# Fitting a minibinder to a PaaI family thioesterase

How does a small helical protein grip a surface made largely of loops and strands? This site on a PaaI family thioesterase mixes nonpolar side chains, which benefit from being covered, with backbone and charged groups, which need new partners if they lose their water.

Target sequence: MHTPALHPGHAPVPGTDVPEGFEPMQGSGFVPSIGAIYVNRQRRSMGARIAQSHLNPLGFAHGGMLATLIDTSFGMAIKLTTQTEVPPVTVCLNVEYLSPAYPGSWVESTVEIQKIGARLANASCVLKDGERLIAKGNAIFVAAAGAPTSKPDNQ

Starting binder, 65 residues: SAELEAHKYEEKKPLLKYMQERLKEVRAEAGDNGTADQKYIISQLEAAIASAKRQLASKKIVFNI

A model of the two together, with the target as the first chain:
């Protein structure tokens, strides 16, 4: 059996499979440092299995970790929709936490892009564990600068 | 809204039970000479459990009238 090398900043999640269609997210900097994050580009969704490194002192997922998952999900969805390599910059992120995500939970995002304008984008996101609603997010983003002659086709 | 508050109340019941079980586990792991991290976690759990008990008791009285 071939054992893949561990990536810096996180270890394999023991005991559970990642749902079909999700693959490890590539990246550097802050987001990989919070642990393994997975992406399903076809569904424009991201997910994480809640592990010990994600927990607040009370033993369930830290709100900041969940907010990071939500914010990254917005960025991914906008980049895929606009087919641009320039990441959007978050202006406003609002998160409502509705239920705790316990260790072993698979939390999965669903992003709905409300509007992508020339300068601003609006989107919403829900995080769920199965049918259990963990959190809701809403955000406003600034697209990277672009003269009208350099706009992507899908604006 | 009353529906959002009822949802939060209902989520607090299983959260209280979870925190109580976790407190038992961390205390067992720590024994007499827990690490600084274990002592911090125990302190946070004790405070959160006490707060949750008060909140559930207050909401239960209101809902039972």
């Amino acid at each position: 059996m071939h054992t893949p090398a561990l990536h810096p900043g996180h270890a394999p999640v023991p005991g559970t499979d990642v749902p079909e269609g999700f693959e490890p997210m590539q990246g550097s900097g802050f987001v990989p440092s919070i642990g393994a994050i997975y992406v399903n580009r076809q569904r424009r969704s991201m997910g994480a299995r809640i592990a010990q490194s994600h927990l607040n002192p009370l033993g369930f997922a830290h709100g900041g970790m969940l907010a990071t998952l939500i914010d990254t999900s917005f960025g991914m969805a906008i980049k895929l929709t606009t087919q641009t390599e320039v990441p959007p910059v978050t202006v406003c992120l609002n998160v409502e936490y509705l239920s705790p995500a316990y260790p072993g939970s698979w939390v999965e995002s669903t992003v709905e892009i409300q509007k992508i304008g020339a300068r601003l984008a609006n989107a919403s996101c829900v995080l769920k564990d199965g049918e259990r609603l963990i959190a809701k997010g809403n955000a406003i983003f600034v697209a990277a600068a672009g003269a009208p002659t350099s706009k992507p086709d899908n604006q | 809204s009353a529906e959002l508050e009822a949802h939060k109340y209902e989520e607090k019941k299983p959260l209280l039970k979870y925190m109580q079980e976790r407190l038992k586990e961390v205390r067992a792991e720590a024994g007499d000479n827990g690490t600084a991290d274990q002592k911090y976690i125990i302190s946070q759990l004790e405070a959160a459990i006490a707060s949750a008990k008060r909140q559930l008791a207050s909401k239960k009285i209101v809902f039972n009238i």

All structures and binding outcomes here come from computation, not measurement. Each variant mutates the best binder so far, the incumbent, and is compared with it.

## Met19→Trp + Ile41→Leu

What follows from enlarging a side chain in the binder's first helix and reshaping one in its second?

Result: The calculation strongly disfavors the pair, and the incumbent stays. Met19 originally rests on target Leu58, and Ile41 on target Pro57. The variant cannot be placed reliably, and neither mutation can be singled out.

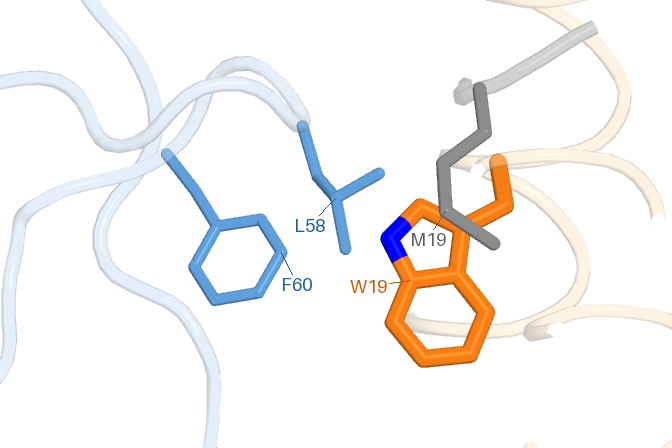
Met19→Trp near target Leu58 and Phe60, with the old side chain gray, the new one orange and target residues blue. Each close-up shows one of several predicted models, with close polar atoms joined by dashes; the text goes by what most predictions agree on, which may be fewer bonds.

## Glu11→Ser

How does a small, neutral serine compare with glutamate in the first helix?

Result: Serine is predicted to destabilize the complex greatly and is dropped. Glu11 lies against target Ser99, hydrogen-bonds to it and forms a salt bridge with target Arg132. No dependable binding arrangement emerges with serine, which plausibly lacks the necessary reach and charge.

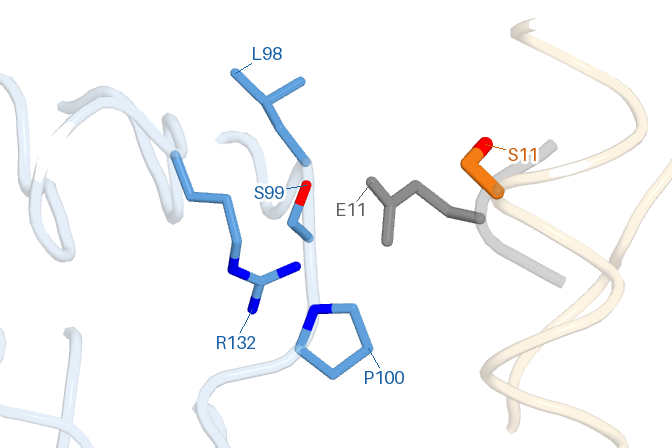
Glu11→Ser with target Leu98, Ser99, Pro100 and Arg132.

## Leu15→Tyr + Gln44→Val

What happens with an aromatic ring in the first helix and a branched nonpolar residue in the second?

Result: The combination is computed to be highly unfavorable and is discarded. In the incumbent, Leu15 nestles against target Phe60 and Pro100, while Gln44 meets target Pro57. The variant's placement is too uncertain to show what replaces these contacts.

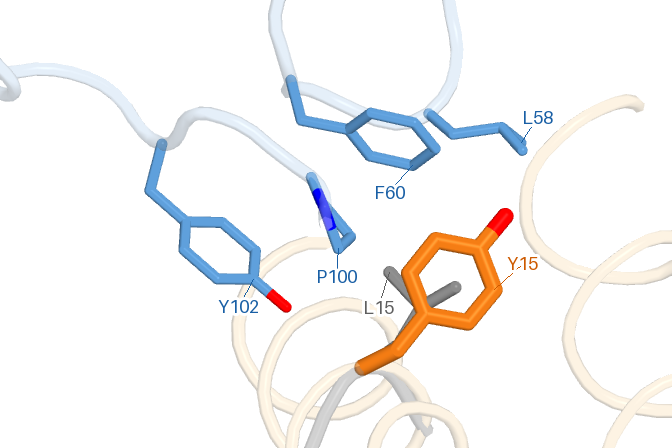
Leu15→Tyr, laid onto the earlier design's pose, with target Leu58, Phe60, Pro100 and Tyr102.

## Glu11→Ser + Ala48→Gly

How does Ser11 fare alongside a glycine in the second helix?

Result: This pair is strongly disfavored by the calculation, leaving the incumbent in place. It removes both the glutamate that pairs with target Arg132 and the methyl group that touches target Leu58, and yields no trustworthy pose. Serine alone already carries a large penalty, so glycine's share is unknown.

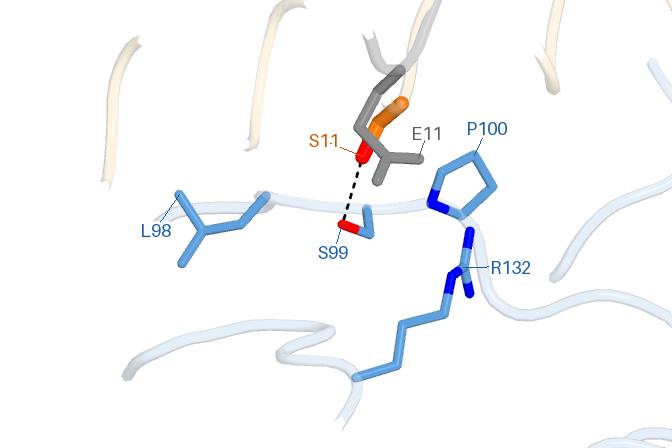
Glu11→Ser beside target Leu98, Ser99, Pro100 and Arg132.

## Gln44→Ala

What does trimming this second-helix side chain to a methyl group do?

Result: Predicted stability is about the same, and Gln44 is retained. Glutamine leans on target Pro57, whereas alanine only grazes that proline and neighboring Leu58. The glutamine contact therefore seems to contribute little.

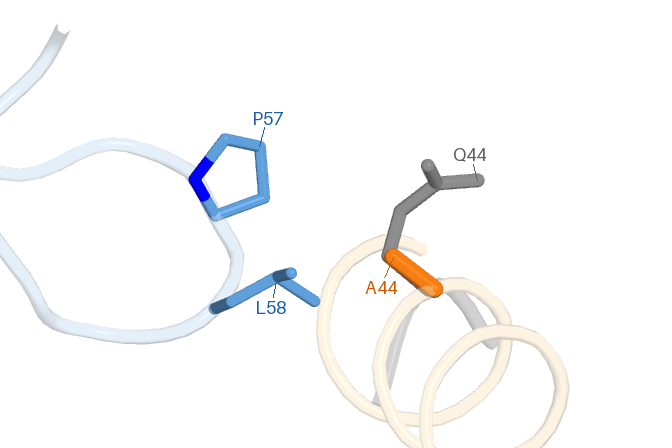
Gln44→Ala with target Pro57 and Leu58.

## Tyr40→Arg + Leu45→Ile

What if the second helix trades a ring for a positive charge, and leucine for its isomer?

Result: The mutations are predicted to destabilize the complex and are not kept. Tyr40 covers target Pro57, but Arg40 finds no lasting partner. Ile45 preserves leucine's contact with target Leu58, although binder Met19 loses its own. Reduced coverage of this nonpolar loop may explain the decline.

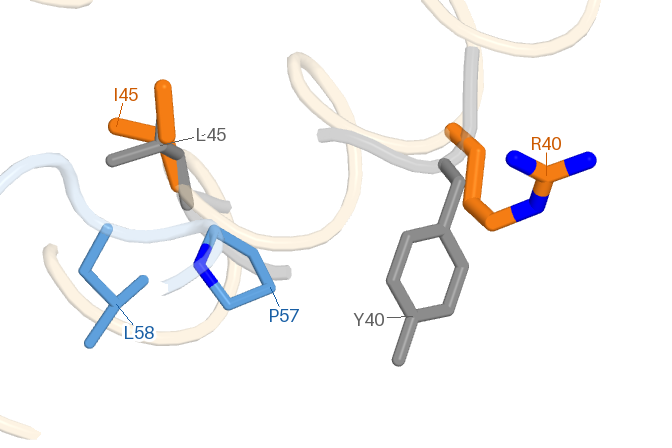
Tyr40→Arg and Leu45→Ile with target Pro57 and Leu58.

## Leu15→Tyr

How does this first-helix tyrosine behave on its own?

Result: It is computed to be highly unfavorable, so leucine stays. The binder again lacks a reliable placement, this time with Gln44 intact. The space against target Phe60 and Pro100 probably suits leucine better than a longer, rigid ring with a polar tip.

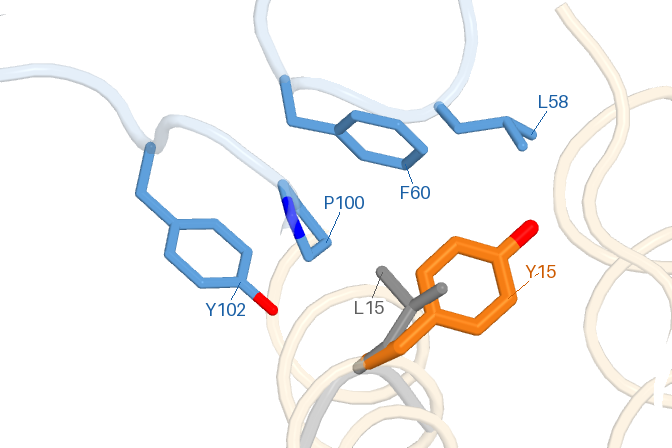
Leu15→Tyr, superimposed on the earlier design's pose, near target Leu58, Phe60, Pro100 and Tyr102.

## Glu29→Lys + Ile65→Gln

What comes of reversing a first-helix charge and making the binder's terminal residue polar?

Result: The calculation favors this variant, which becomes the incumbent. Neither position touches the target consistently before or after, so the contacts do not explain the gain, and neither mutation can take individual credit.

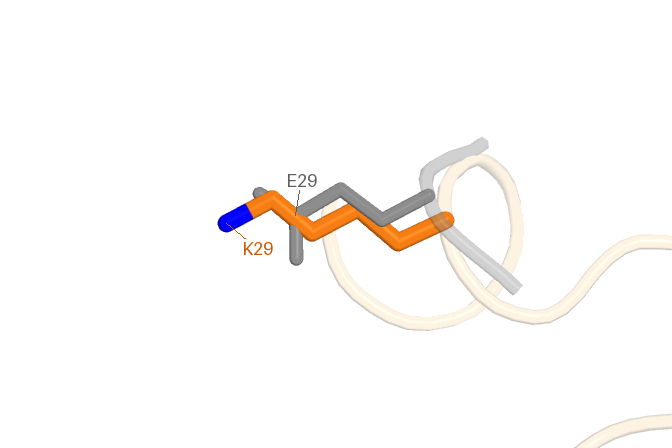
Glu29→Lys, with no target residue close enough to draw.

## Pro14→Glu

What is the effect of exchanging a first-helix proline for glutamate?

Result: Glutamate is predicted to stabilize the complex and is carried forward. Either residue merely brushes target Tyr102. Elsewhere, binder Leu4 and Lys8 gain contact with target Leu98, and binder His7 hydrogen-bonds to the backbone of target Leu133. Binder Leu15 and Tyr18 lose contact with target Tyr102 and Pro103, respectively. Proline interrupts helical hydrogen bonding, so replacing it may let the helix settle differently.

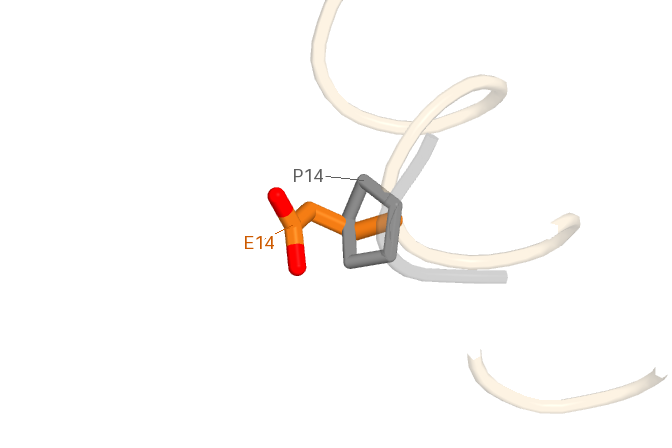
Pro14→Glu, with no target residue within drawing range.

## Leu45→Glu

How does glutamate fare in place of this second-helix leucine?

Result: The calculation strongly disfavors it, and Leu45 remains. Leucine sits against target Leu58, while glutamate only skims that residue and Pro57. Binder Tyr40 and Gln44 also lose their hold on target Pro57. A carboxylate is costly to strip of water and probably makes a poor cover for this nonpolar patch.

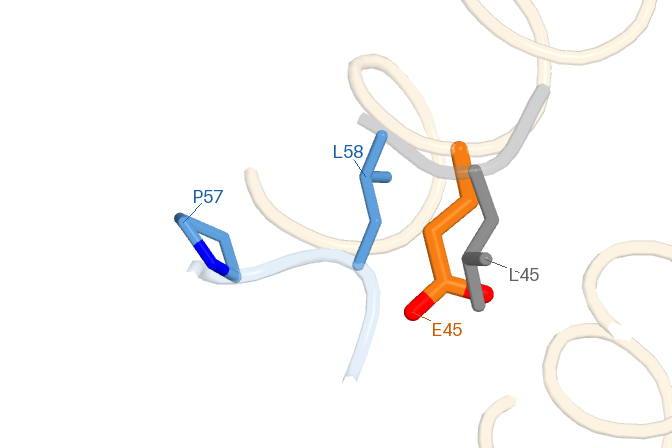
Leu45→Glu with target Pro57 and Leu58.

## Glu11→Asn + Gln65→Phe

What happens with a neutral amide in the first helix and an aromatic ring ending the tail?

Result: Together they are computed to be unfavorable, and the incumbent stands. In a shifted pose, Asn11 hydrogen-bonds to target Ser99 and the Leu98 backbone, while binder Glu14 takes over the salt bridge to target Arg132. Gln65 touches target Tyr97 in the incumbent; Phe65 spreads across target Phe60 and Tyr97 through Pro100. However, binder Leu4 and His7 stop packing against target Leu98, and His7 loses its bond to target Leu133. Those losses may outweigh the new contacts.

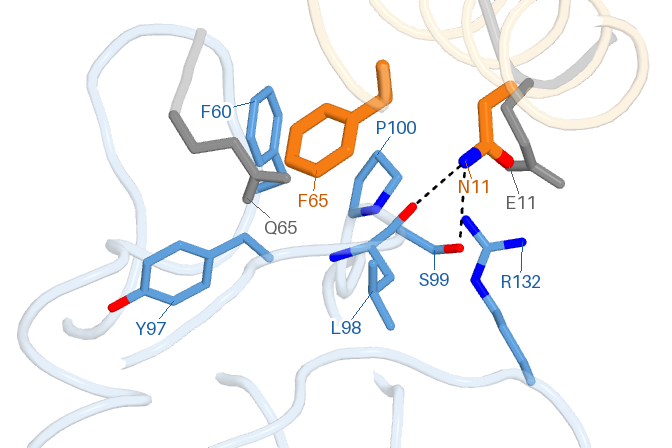
Glu11→Asn and Gln65→Phe, with the old binder laid onto the new pose, near target Phe60, Tyr97, Ser99 and Arg132.

## Phe63→Lys

What follows when a flexible, charged side chain replaces the tail's ring?

Result: Lysine is predicted to destabilize the complex severely and is rejected. Phe63 lies across target Tyr97, Leu98, Ser99 and Pro100, whereas Lys63 makes no persistent contact. The binder shifts, losing the same Leu4 and His7 contacts as in the preceding variant. The ring thus appears to help position the wider interface.

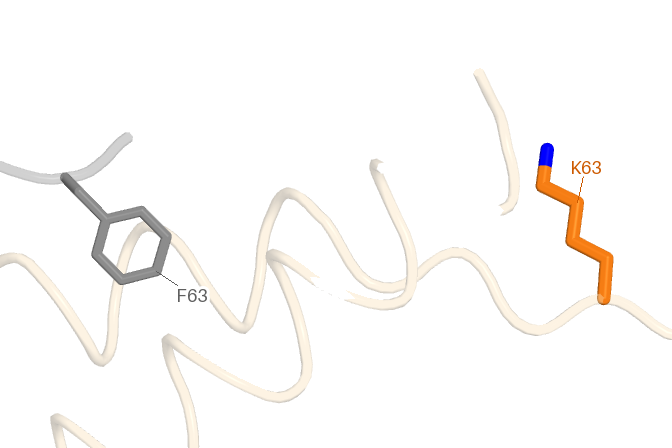
Phe63→Lys, with the old binder laid onto the new pose and no target residue near enough to draw.

## Gln65→Asn

What does shortening the terminal side chain by one carbon do?

Result: The change is computed to be roughly neutral, so glutamine stays. Contact with target Tyr97 gives way to glancing contacts with target His62, Gly63 and Gly64. The exact reach of this amide seems unimportant.

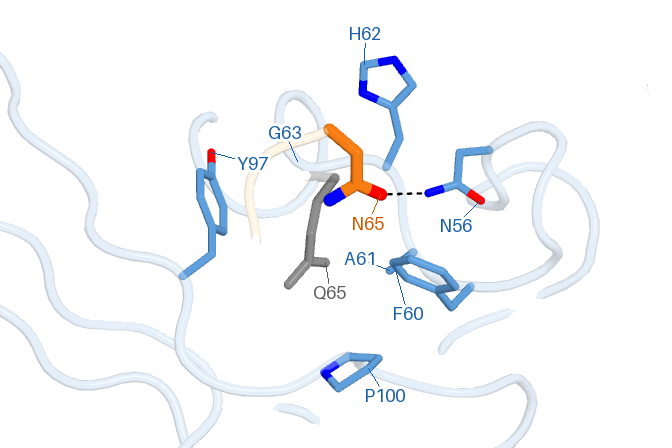
Gln65→Asn with target residues including Phe60, His62, Gly63 and Tyr97.

## Leu4→Arg + Leu45→Lys

What if a leucine in each helix becomes positively charged?

Result: The pair is heavily disfavored by the calculation and set aside. Arg4 maintains contact with target Leu98 and gains a salt bridge to target Glu96, but approaches the like-charged target Lys136. Lys45 scarcely reaches target Leu58, and binder Arg22 loses its packing and backbone hydrogen bond there. Charge at position 45 is again a suspect, although this variant does not isolate it.

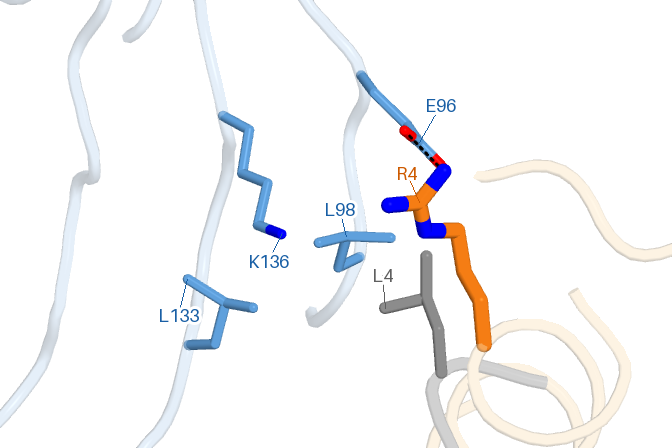
Leu4→Arg with target Glu96, Leu98, Leu133 and Lys136.

## Glu11→Asp + Gln65→Leu

How does a shorter first-helix acid combine with a nonpolar terminal residue?

Result: The combination is computed to be unfavorable and is not adopted. Asp11 retains the salt bridge to target Arg132 and hydrogen-bonds to target Ser99. Leu65 leaves target Tyr97 and just grazes target Leu58. Binder Leu4 and His7 lose their packing on target Leu98, and His7 its bond to target Leu133. Keeping the charge is apparently insufficient here, though either mutation could be responsible.

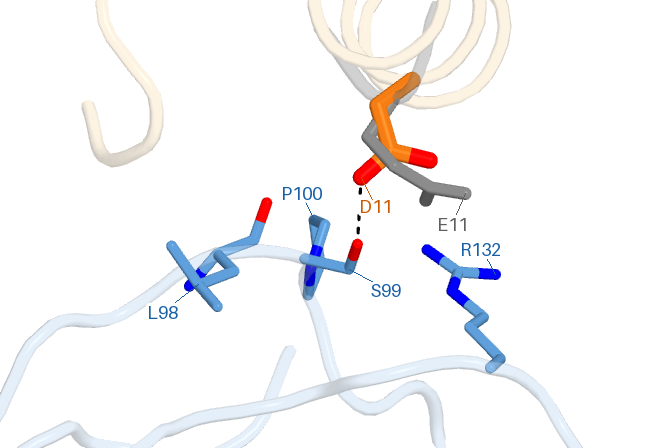
Glu11→Asp with target Leu98, Ser99, Pro100 and Arg132.

## Leu15→Val + Phe63→His

What comes of a smaller first-helix side chain and a more polar ring in the tail?

Result: These mutations are predicted to destabilize the complex greatly, and the incumbent holds. Val15 keeps contact with target Pro100 but not Phe60, while His63 disengages from the target's Tyr97 to Pro100 stretch. The binder moves, and its Leu4 and His7 lose contacts again. Diminished nonpolar packing at either or both mutated positions is a plausible cause.

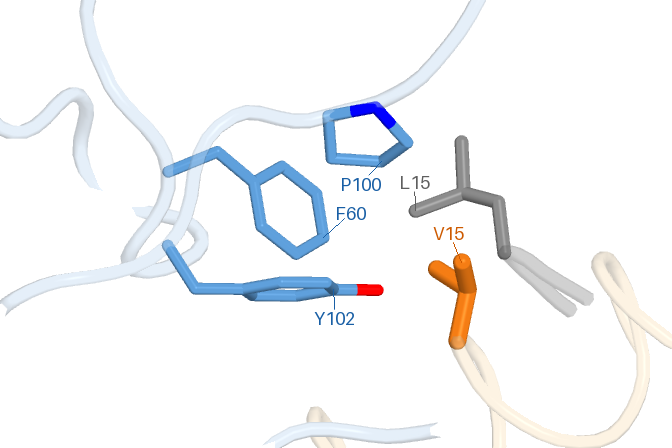
Leu15→Val with target Phe60, Pro100 and Tyr102.

## His7→Tyr

What does a larger aromatic side chain do early in the first helix?

Result: Tyrosine is favored by the calculation and joins the incumbent. It gives up histidine's hydrogen bonds to target Ser99 and the Leu98 backbone, but keeps the one to the target's Leu133 backbone. Its packing extends from target Leu98 to Ser99 and Leu133, and binder Glu11 regains a hydrogen bond to target Ser99. Broader ring contact may more than repay the lost bonds.

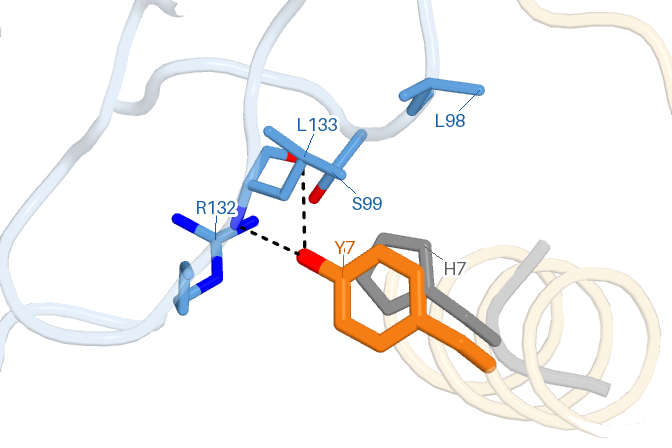
His7→Tyr with target Leu98, Ser99, Arg132 and Leu133.

## His7→Tyr + Pro14→Glu + Glu29→Lys + Ile65→Gln

The best design carries these four mutations. The calculation strongly favors it over the starting binder, and its interface is predicted with confidence.

Final sequence: SAELEAYKYEEKKELLKYMQERLKEVRAKAGDNGTADQKYIISQLEAAIASAKRQLASKKIVFNQ

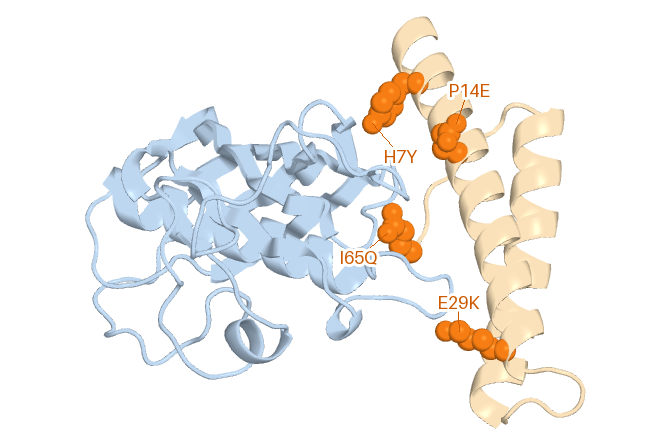
The final complex, with the target pale blue, the binder pale orange and side chains that differ from the start as orange spheres.

## What this target wants

The predictions favor nonpolar coverage supported by well-placed polar groups. Around target Leu98, that means binder Leu4, Lys8 and a tyrosine at position 7 that also bonds to the backbone of target Leu133. Glutamate is preferred at binder position 11, reaching target Ser99 and Arg132. Leucine at 15 fits target Phe60 and Pro100, while phenylalanine at 63 covers target Tyr97 through Pro100.

At the target's Pro57 to Gly59 loop, the favored design packs with Tyr40, Leu45 and Ala48, while its Tyr18 and Arg22 hydrogen-bond to the target backbone. Glutamate is preferred to proline at binder position 14, and positions 44 and 65 tolerate some shortening.

The predictions argue against serine at 11, tyrosine at 15, and charged replacements for Leu45 or Phe63. They also suggest caution about new contacts that come at the expense of the first helix's packing on target Leu98.